# Reading a minibinder interface on a bacterial Roadblock/LAMTOR2 protein

Target, a bacterial Roadblock/LAMTOR2 domain-containing protein: MGRMDDACKNVVTAVEGAIACGVVDLDTGMLLGINNGAQYTQTLNEIVAAATMDMFRGPNIMRIQQMVRVHRGLPENGENYFDEVHIVSKNNFHFAKTLRGGRAVIMLVTRKSTNIGMGWAQLRAAIPSVEPLVP

Starting minibinder, 92 residues: GPSKEALRPLFSIMHLPHSIFGDVEKVVLKLPIDGVAVYLVLVPDEDDPDNPSLYVVPDDDFNFDFDIDDDDPNVVEIDEDLFEFFRELLDN

A model of the two together, with the target as the first chain:
């Protein structure tokens, strides 16, 4: 079990209602670490990682970020501007936060019973442990 | 401020893949810009589900449990069918 897997496990343990936590390399789309339930397969984890990479690095998101930068009078190029993404779905909360300016992203998936503020607090608290493990 | 037409490309984020995220009810994006954050909140419209709403919220007013205030001058609501765009993108 890798050190990144341990960091993901600590997030899941710390957040009541947490289902899964993973870290995705945004340059390659590969999982750097993960902790999830037994029902998740390696194939499903890889699909989630690819979807996560597309969410932060896909052409639509890159165009959105570029348009926001231009609209705000900022340089066209730079680090990824999306810092945090929160998705509310029928059954789950999703929390995502970029690491090292968009080099990687940490993802947390929870039940809807999870307190949103605590989910963010614990995810952000994990960054000092997770960020140094990003290659 | 920006016109509604300049902001229309921002709606594409709302059509996240159902197979991964399920039925999406709200998406909140934080865009940190040189020490100031801007939050984008995308919400499906119950009365018009094909035209989700987009709200642009400054950092000072934002909470992840945020109730949308139509009187906020930084809040912009526009119509767009973004679900079809993401569905086509992900079905390739």
């Amino acid at each position: 079990m890798g050190r990144m897997d341990d960091a993901c496990k600590n997030v899941v343990t710390a957040v009541e209602g947490a289902i899964a936590c993973g870290v995705v390399d945004l340059d390659t789309g590969m999982l750097l670490g993960i902790n999830n339930g037994a029902q998740y397969t390696q194939t499903l984890n890889e699909i989630v990682a690819a979807a996560t990479m597309d969410m932060f690095r896909g052409p639509n998101i890159m165009r959105i970020q570029q348009m926001v930068r231009v609209h705000r009078g900022l340089p066209e190029n730079g680090e990824n501007y999306f810092d945090e993404v929160h998705i509310v779905s029928k059954n789950n909360f999703h929390f995502a936060k970029t690491l090292r300016g968009g080099r990687a992203v940490i993802m947390l998936v929870t039940r809807k019973s999870t307190n949103i503020g605590m989910g963010w607090a614990q995810l952000r608290a994990a960054i000092p442990s997770v960020e140094p493990l990003v290659p | 401020g920006p016109s509604k037409e300049a902001l229309r490309p921002l709606f594409s984020i709302m059509h996240l893949p159902h197979s991964i995220f399920g039925d999406v009810e709200k998406v909140v994006l934080k865009l940190p810009i040189d020490g100031v954050a801007v939050y984008l909140v995308l919400v499906p419209d119950e009365d018009d589900p094909d035209n989700p709403s987009l709200y642009v919220v400054p950092d000072d007013d934002f909470n992840f449990d945020f109730d949308i205030d139509d009187d906020d001058p930084n809040v912009v609501e526009i119509d767009e069918d973004l679900f079809e765009f993401f569905r086509e993108l992900l079905d390739n």

The binder's strand 1 pairs with the target's edge strand around Asp83 to Val88, while its helix 1 lies over target residues including Ile61, Ile64 and Ile87. All structures and outcomes here are computed, and none has been checked by experiment. Each mutant is built on the best binder so far, the baseline, and compared with it.

## Helix 1 and the paired strand

Should F11L be made, recognition of the target is predicted to stay about the same. Neither Phe11 nor the smaller leucine keeps a steady contact from this spot in helix 1, so the interface has little to lose. The starting design remains the baseline.

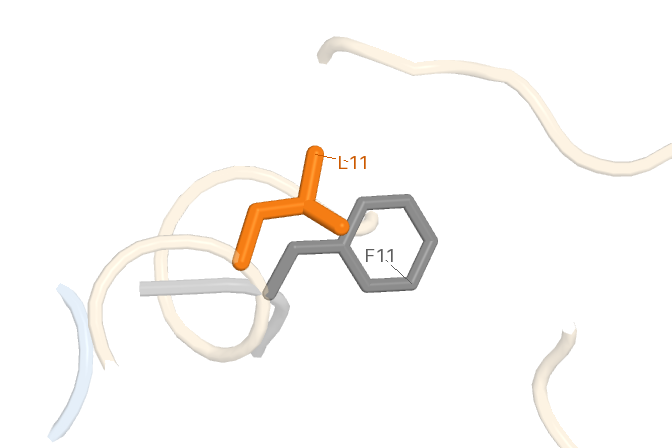
F11L, with the old binder overlaid on the new pose, the old side chain gray and the new one orange; target residues, blue in these close-ups, are too distant to appear. Here and below, any dashes link polar atoms that lie close in one sampled model; a bond that most other predictions lack is treated as absent in the text.

Carrying V28S+F64I, the binder is impaired in predicted binding. Ser28 keeps the strand's backbone hydrogen bond to target His86. In a binder loop, Phe64 rests against the target's His86, Ile116 and Trp120, whereas isoleucine reaches only Ile116. The pose shifts, and binder Leu90 meets target Met67. Losing the aromatic ring could explain the drop, but so could serine's weaker preference for strands.

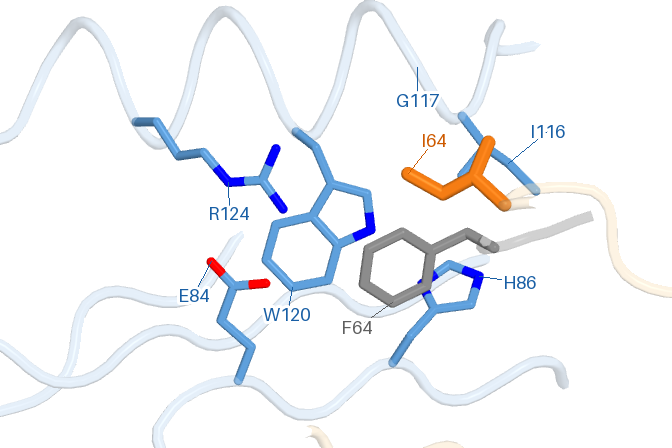
F64I with target Glu84, His86, Ile116, Gly117, Trp120 and Arg124.

With I33V, the modelled interaction is essentially undisturbed. At the end of strand 1, the shorter valine gives up isoleucine's contact with target Arg72, while binder Ile13 picks up target Met55. The lost contact seems dispensable or compensated, and the baseline stays.

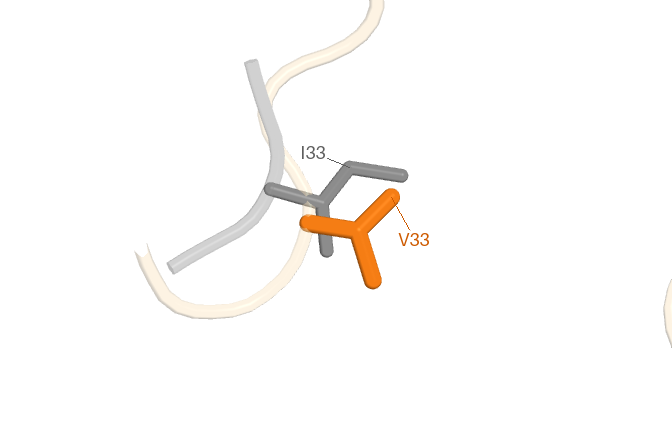
I33V, with the old binder overlaid on the new pose and no target residue near enough to draw.

Once D23A is in the sequence, predicted affinity is about unchanged. This loop residue, between helix 1 and strand 1, hydrogen bonds to target Lys90 backbone to backbone. Alanine does the same, so the acidic side chain appears unnecessary. The mutation is not kept.

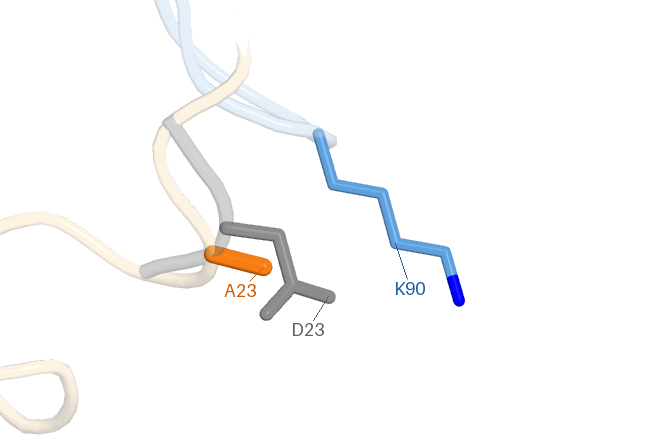
D23A beside target Lys90.

Should V27Y be made, recognition is expected to deteriorate. Both valine and tyrosine lie against target Ile87 from strand 1, so the contacts alone don't explain the loss. A compact, branched side chain may simply fit this hydrophobic spot better than a long ring with a polar tip.

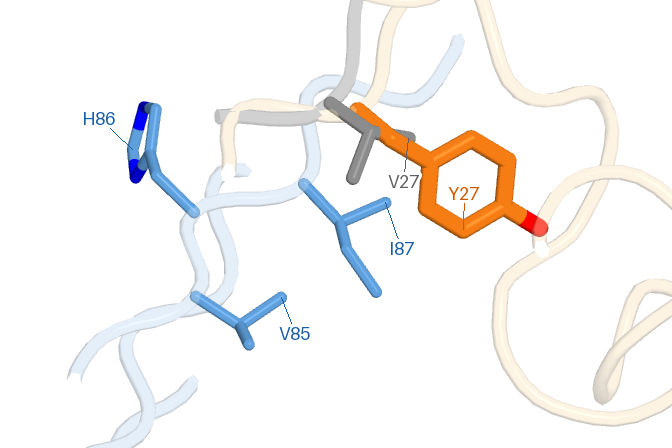
V27Y with target Val85, His86 and Ile87.

Carrying L10K+K30T, the binder is severely impaired in predicted binding. In the baseline, Leu10 of helix 1 covers target Ile64, while Lys30 of strand 1 pairs with the backbone of target Asp83 and Glu84 and leans on the latter. The mutant has no reliable pose from which to read new contacts. Putting a charge on a hydrophobic patch and removing one beside acidic residues could both be costly.

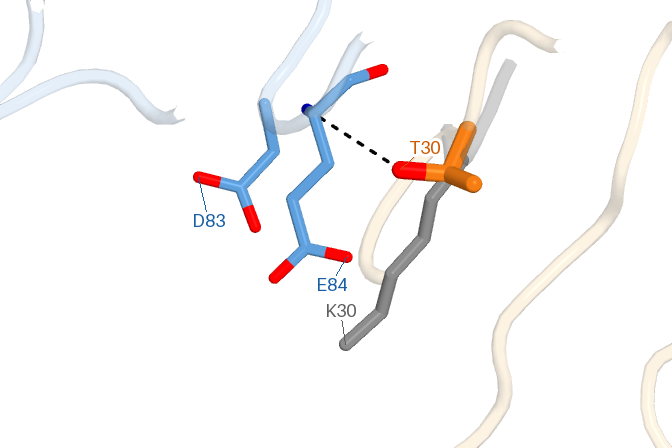
K30T with target Asp83 and Glu84.

Due to D23L+V38D, the modelled interaction is undermined. Leu23 preserves the backbone bond to target Lys90. In strand 2, Val38 has no steady target contact, and aspartate only grazes target Arg72. Binder Leu16 and Pro17 even gain contacts with target Ala51 and Ile87, respectively. None of this explains the decline. Aspartate may unsettle the binder's own sheet, though the tolerance of alanine at 23 does not clear leucine.

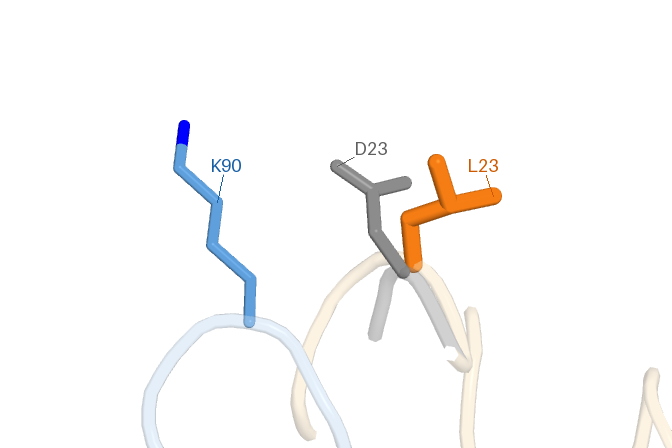
D23L beside target Lys90.

Once L10V+L31V is in the sequence, predicted affinity stays about level. Val10 still covers target Ile64. On strand 1, Val31 keeps target Phe82 but loses Tyr81. Smaller hydrophobic side chains therefore seem acceptable at both positions, and the starting design is still the baseline.

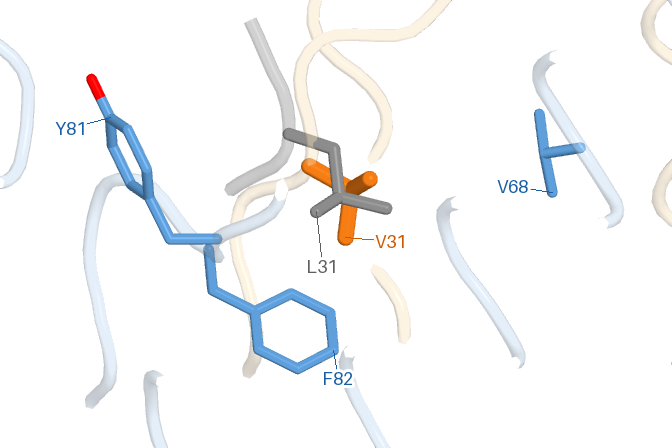
L31V with target Val68, Tyr81 and Phe82.

## Around target Tyr81 and the neighbouring helix

Should P32V be made, recognition is predicted to improve. Pro32 only brushes the target's Tyr81 and Asp83, whereas valine forms a backbone hydrogen bond with Tyr81 and rests against Asp83. Proline lacks an amide hydrogen and fits poorly in regular strands, so replacing it plausibly lets the pairing run further. Binder Asp81 also gains a hydrogen bond to target His71, and binder Phe85 meets target Val68. This mutant becomes the baseline.

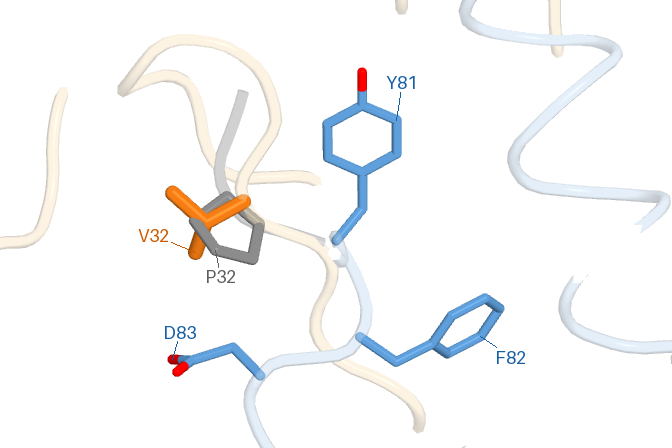
P32V with target Tyr81, Phe82 and Asp83.

Carrying S12Q, the binder is about unchanged in predicted binding. The longer glutamine reaches from helix 1 to lie against target Asn60, which serine scarcely touches. Closer contact with this polar residue brings no clear benefit, so Ser12 stays.

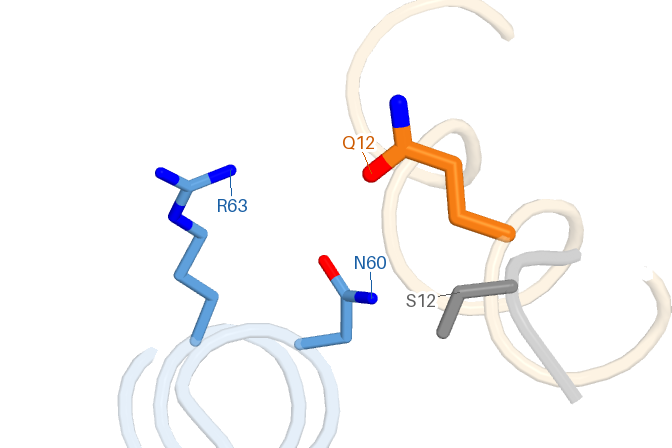
S12Q with target Asn60 and Arg63.

Due to L31K+D67N, the modelled interaction is weakened. Lys31 still contacts the target's Tyr81 and Phe82, and loop position 67 has no steady contact before or after. The pose shifts, however: binder Ile20 loses target Ile47 and Val48, and binder Phe21 loses target Ile87. New contacts from binder Ser12 to target Asn60 and binder Lys30 to target Glu84 apparently don't compensate. A charge against the aromatic pair is a plausible cause, but D67N cannot be excluded.

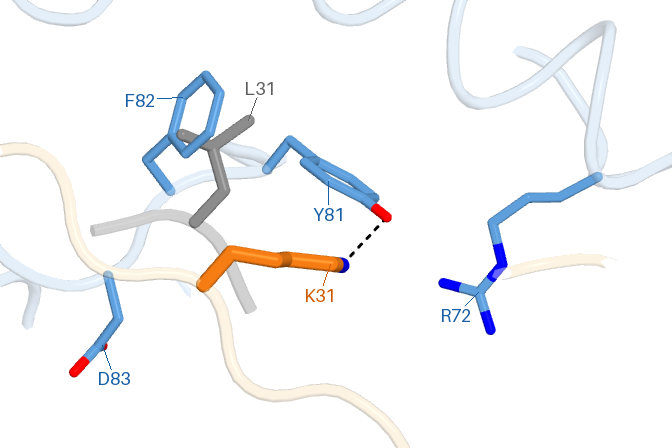
L31K with target Arg72, Tyr81, Phe82 and Asp83.

Once P17A+I33V is in the sequence, predicted affinity is higher. In helix 1, Pro17 skims target Ala51, while alanine lightly touches target Met55 and Ile87. Val33 keeps target Tyr81 but gives up Val68, which binder Leu82 now contacts. Binder Ile20 moves from target Ile47 and Val48 to Ala51, and binder Phe21 loses its hydrogen bond to target Ser89.

Alanine may allow a more regular helix than proline. The earlier neutral result for I33V fits that reading, but it came on a different baseline, so the credit stays with the pair. Both mutations are carried forward.

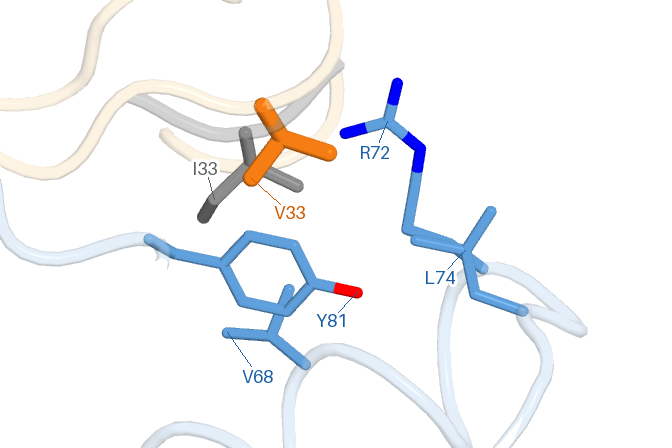
I33V with target Val68, Arg72, Leu74 and Tyr81.

## The binder's loops and helical contacts

Should D34E+R87F be made, recognition is expected to continue much as before. Loop residue Asp34 sits near a like charge, target Glu79, whereas the longer glutamate forms a salt bridge with target Arg72 and contacts Leu74. In helix 2, Phe87 reaches target Val68 and His71, where arginine has no steady contact. Binder Phe64 and Leu90 also gain contacts. However, binder Asp79 and Asp81 lose their salt bridges to target Arg72, and Asp81 its bond to target His71. The gains and losses may cancel, and the baseline stays.

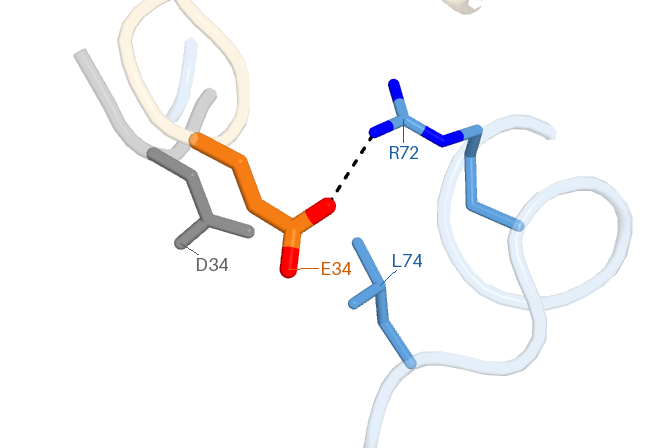
D34E, from the double mutant, with target Arg72 and Leu74.

Carrying D34E alone, the binder is again about unchanged in predicted binding. Glu34 makes the same contacts with target Arg72 and Leu74. Since binder Asp79 and Asp81 already pair with that arginine, another acid may add little. It is not adopted.

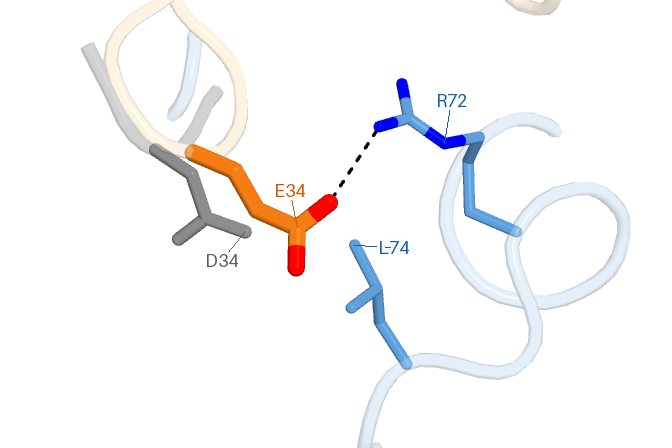
D34E on its own with target Arg72 and Leu74.

With A6V+D65I, the modelled interaction is largely undisturbed. Near the start of helix 1, valine only grazes target Met67, just as alanine does. Loop residue Asp65 has a faint contact with target Ile116, and isoleucine has no steady one. The added hydrophobic surface finds little to cover, and neither mutation is kept.

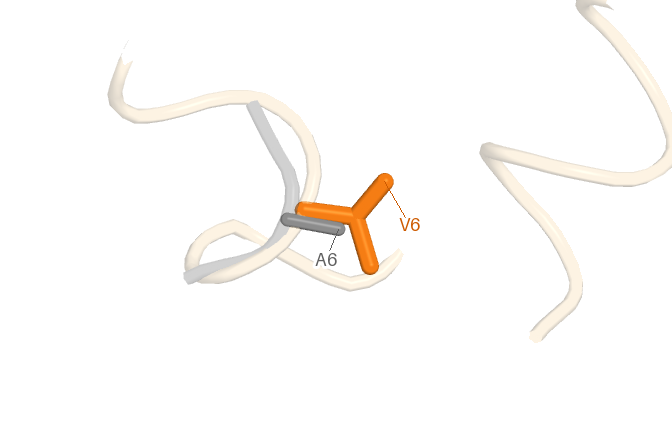
A6V, with no target residue close enough to draw.

Once R87F is in the sequence by itself, predicted affinity is about the same. The ring lies across the target's Met67, Val68 and His71. Binder Asp34 gains a salt bridge to target Arg72, and binder Phe64 and Phe83 reach target Trp120 and Met67, respectively. Once more, the polar links from binder Asp79 and Asp81 disappear. This looks like an exchange of one workable arrangement for another, so Arg87 stays.

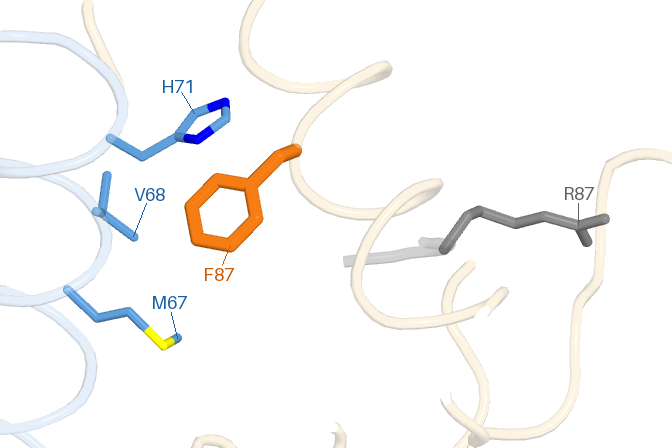
R87F, with the old binder overlaid on the new pose, beside target Met67, Val68 and His71.

Should F86M be made, recognition is predicted to hold roughly steady. The flexible methionine in helix 2 loses phenylalanine's contact with target Val68, and the same Asp79 and Asp81 links go too. Meanwhile, binder Leu31, Leu40 and Phe64 gain the target's Tyr81, Phe82 and Trp120, respectively, perhaps offsetting the loss. The baseline is retained.

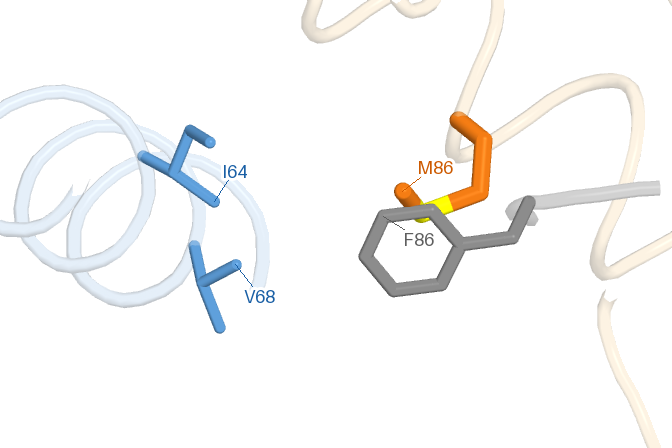
F86M with target Ile64 and Val68.

## Contacts near target Asn60 and along the edge strand

Carrying I13V+K30R, the binder is improved in predicted binding. In helix 1, Val13 keeps target Ile61 and trades polar Asn60 for hydrophobic Met55. Arg30 preserves the backbone pairing and forms salt bridges with both target Asp83 and Glu84, where lysine bridges only Asp83. Its broad guanidinium group may suit the acidic pair, despite the target's positive Lys97 and Arg124 nearby.

Binder Leu16, Ala17 and Leu31 gain contacts with target Ala51, Ile87 and Tyr81, respectively, while binder Val32 loses target Asp83. Either mutation could be responsible for the improvement, and both enter the baseline.

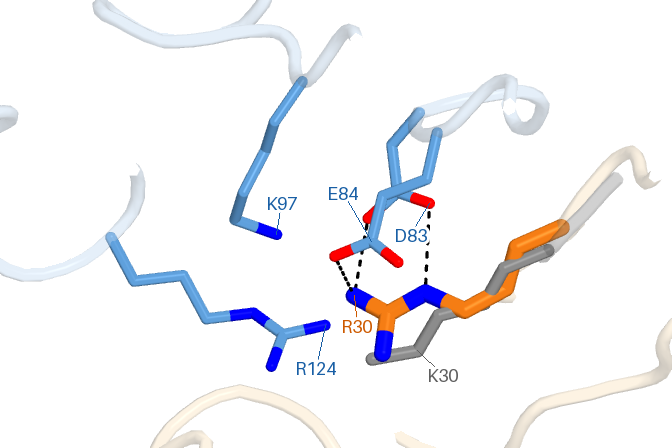
K30R with target Asp83, Glu84, Lys97 and Arg124.

Due to P9A+K26F, the modelled interaction is undermined. Ala9 in helix 1 keeps proline's contacts with target Asn60 and Ile64. Phe26 in strand 1 keeps lysine's backbone bond and packing with target Val88, and binder Ala6 gains target Met67. The contacts offer no explanation for the loss, but the result cautions against assuming that every proline is worth replacing. The pair is dropped.

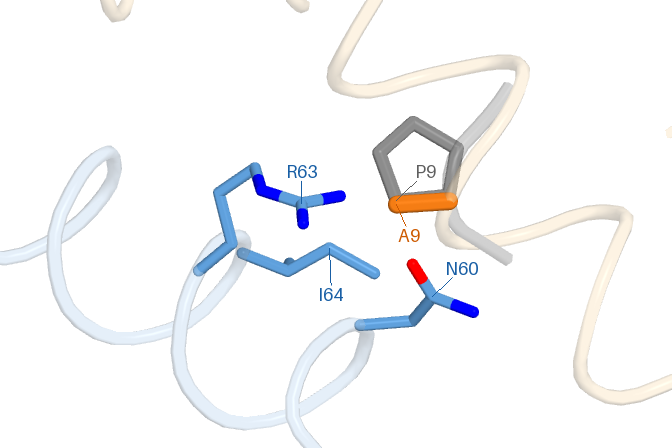
P9A with target Asn60, Arg63 and Ile64.

## What the target wants from a binder

The best design carries I13V+P17A+K30R+P32V+I33V. Its modelled interface is confident, and its predicted binding is far better than that of the start.

Final sequence: GPSKEALRPLFSVMHLAHSIFGDVEKVVLRLVVDGVAVYLVLVPDEDDPDNPSLYVVPDDDFNFDFDIDDDDPNVVEIDEDLFEFFRELLDN

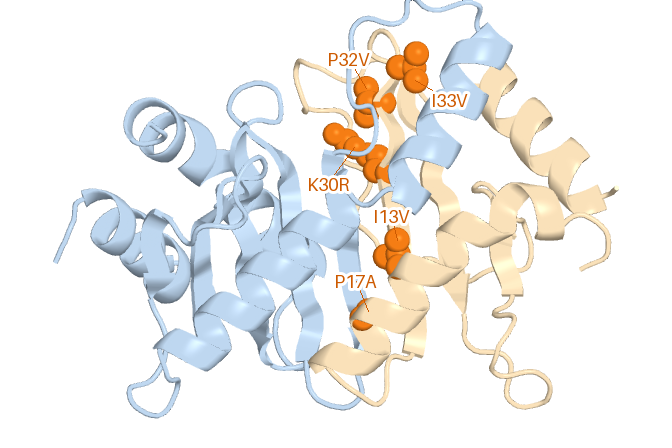
The whole final complex, with the target pale blue, the binder pale orange and side chains that differ from the start as orange spheres.

The predictions favor a binder strand that pairs along the target's edge from Lys90 back to Tyr81. Valine at binder position 32 extends that pairing and is the clearest individually supported gain. Along the strand, they favor compact Val27 against target Ile87, a hydrophobic residue at 31 against target Phe82, and a basic residue at 30 facing target Asp83 and Glu84. Binder Glu25 adds a salt bridge to target Lys112.

In helix 1, the favored design uses aliphatic side chains at 10, 13, 16, 17 and 20, together with Phe21, to cover the target's Ala51, Met55, Ile61, Ile64 and Ile87. It also keeps a ring against target His86 and Trp120, supplied in the final model by binder Phe66 where the start uses Phe64. Binder acids at 69, 72, 79 and 81 meet the target's Arg124, Lys97 and Arg72, though the links to Arg72 appear exchangeable for hydrophobic packing.

The predictions argue against proline at binder position 32 and tyrosine at 27. Lysine at 10 or 31, aspartate at 38 and a smaller side chain at 64 are also suspect, although each appears only alongside another mutation. Extra contacts at the margins, as at 12, 34 and 87, bring no clear predicted gain.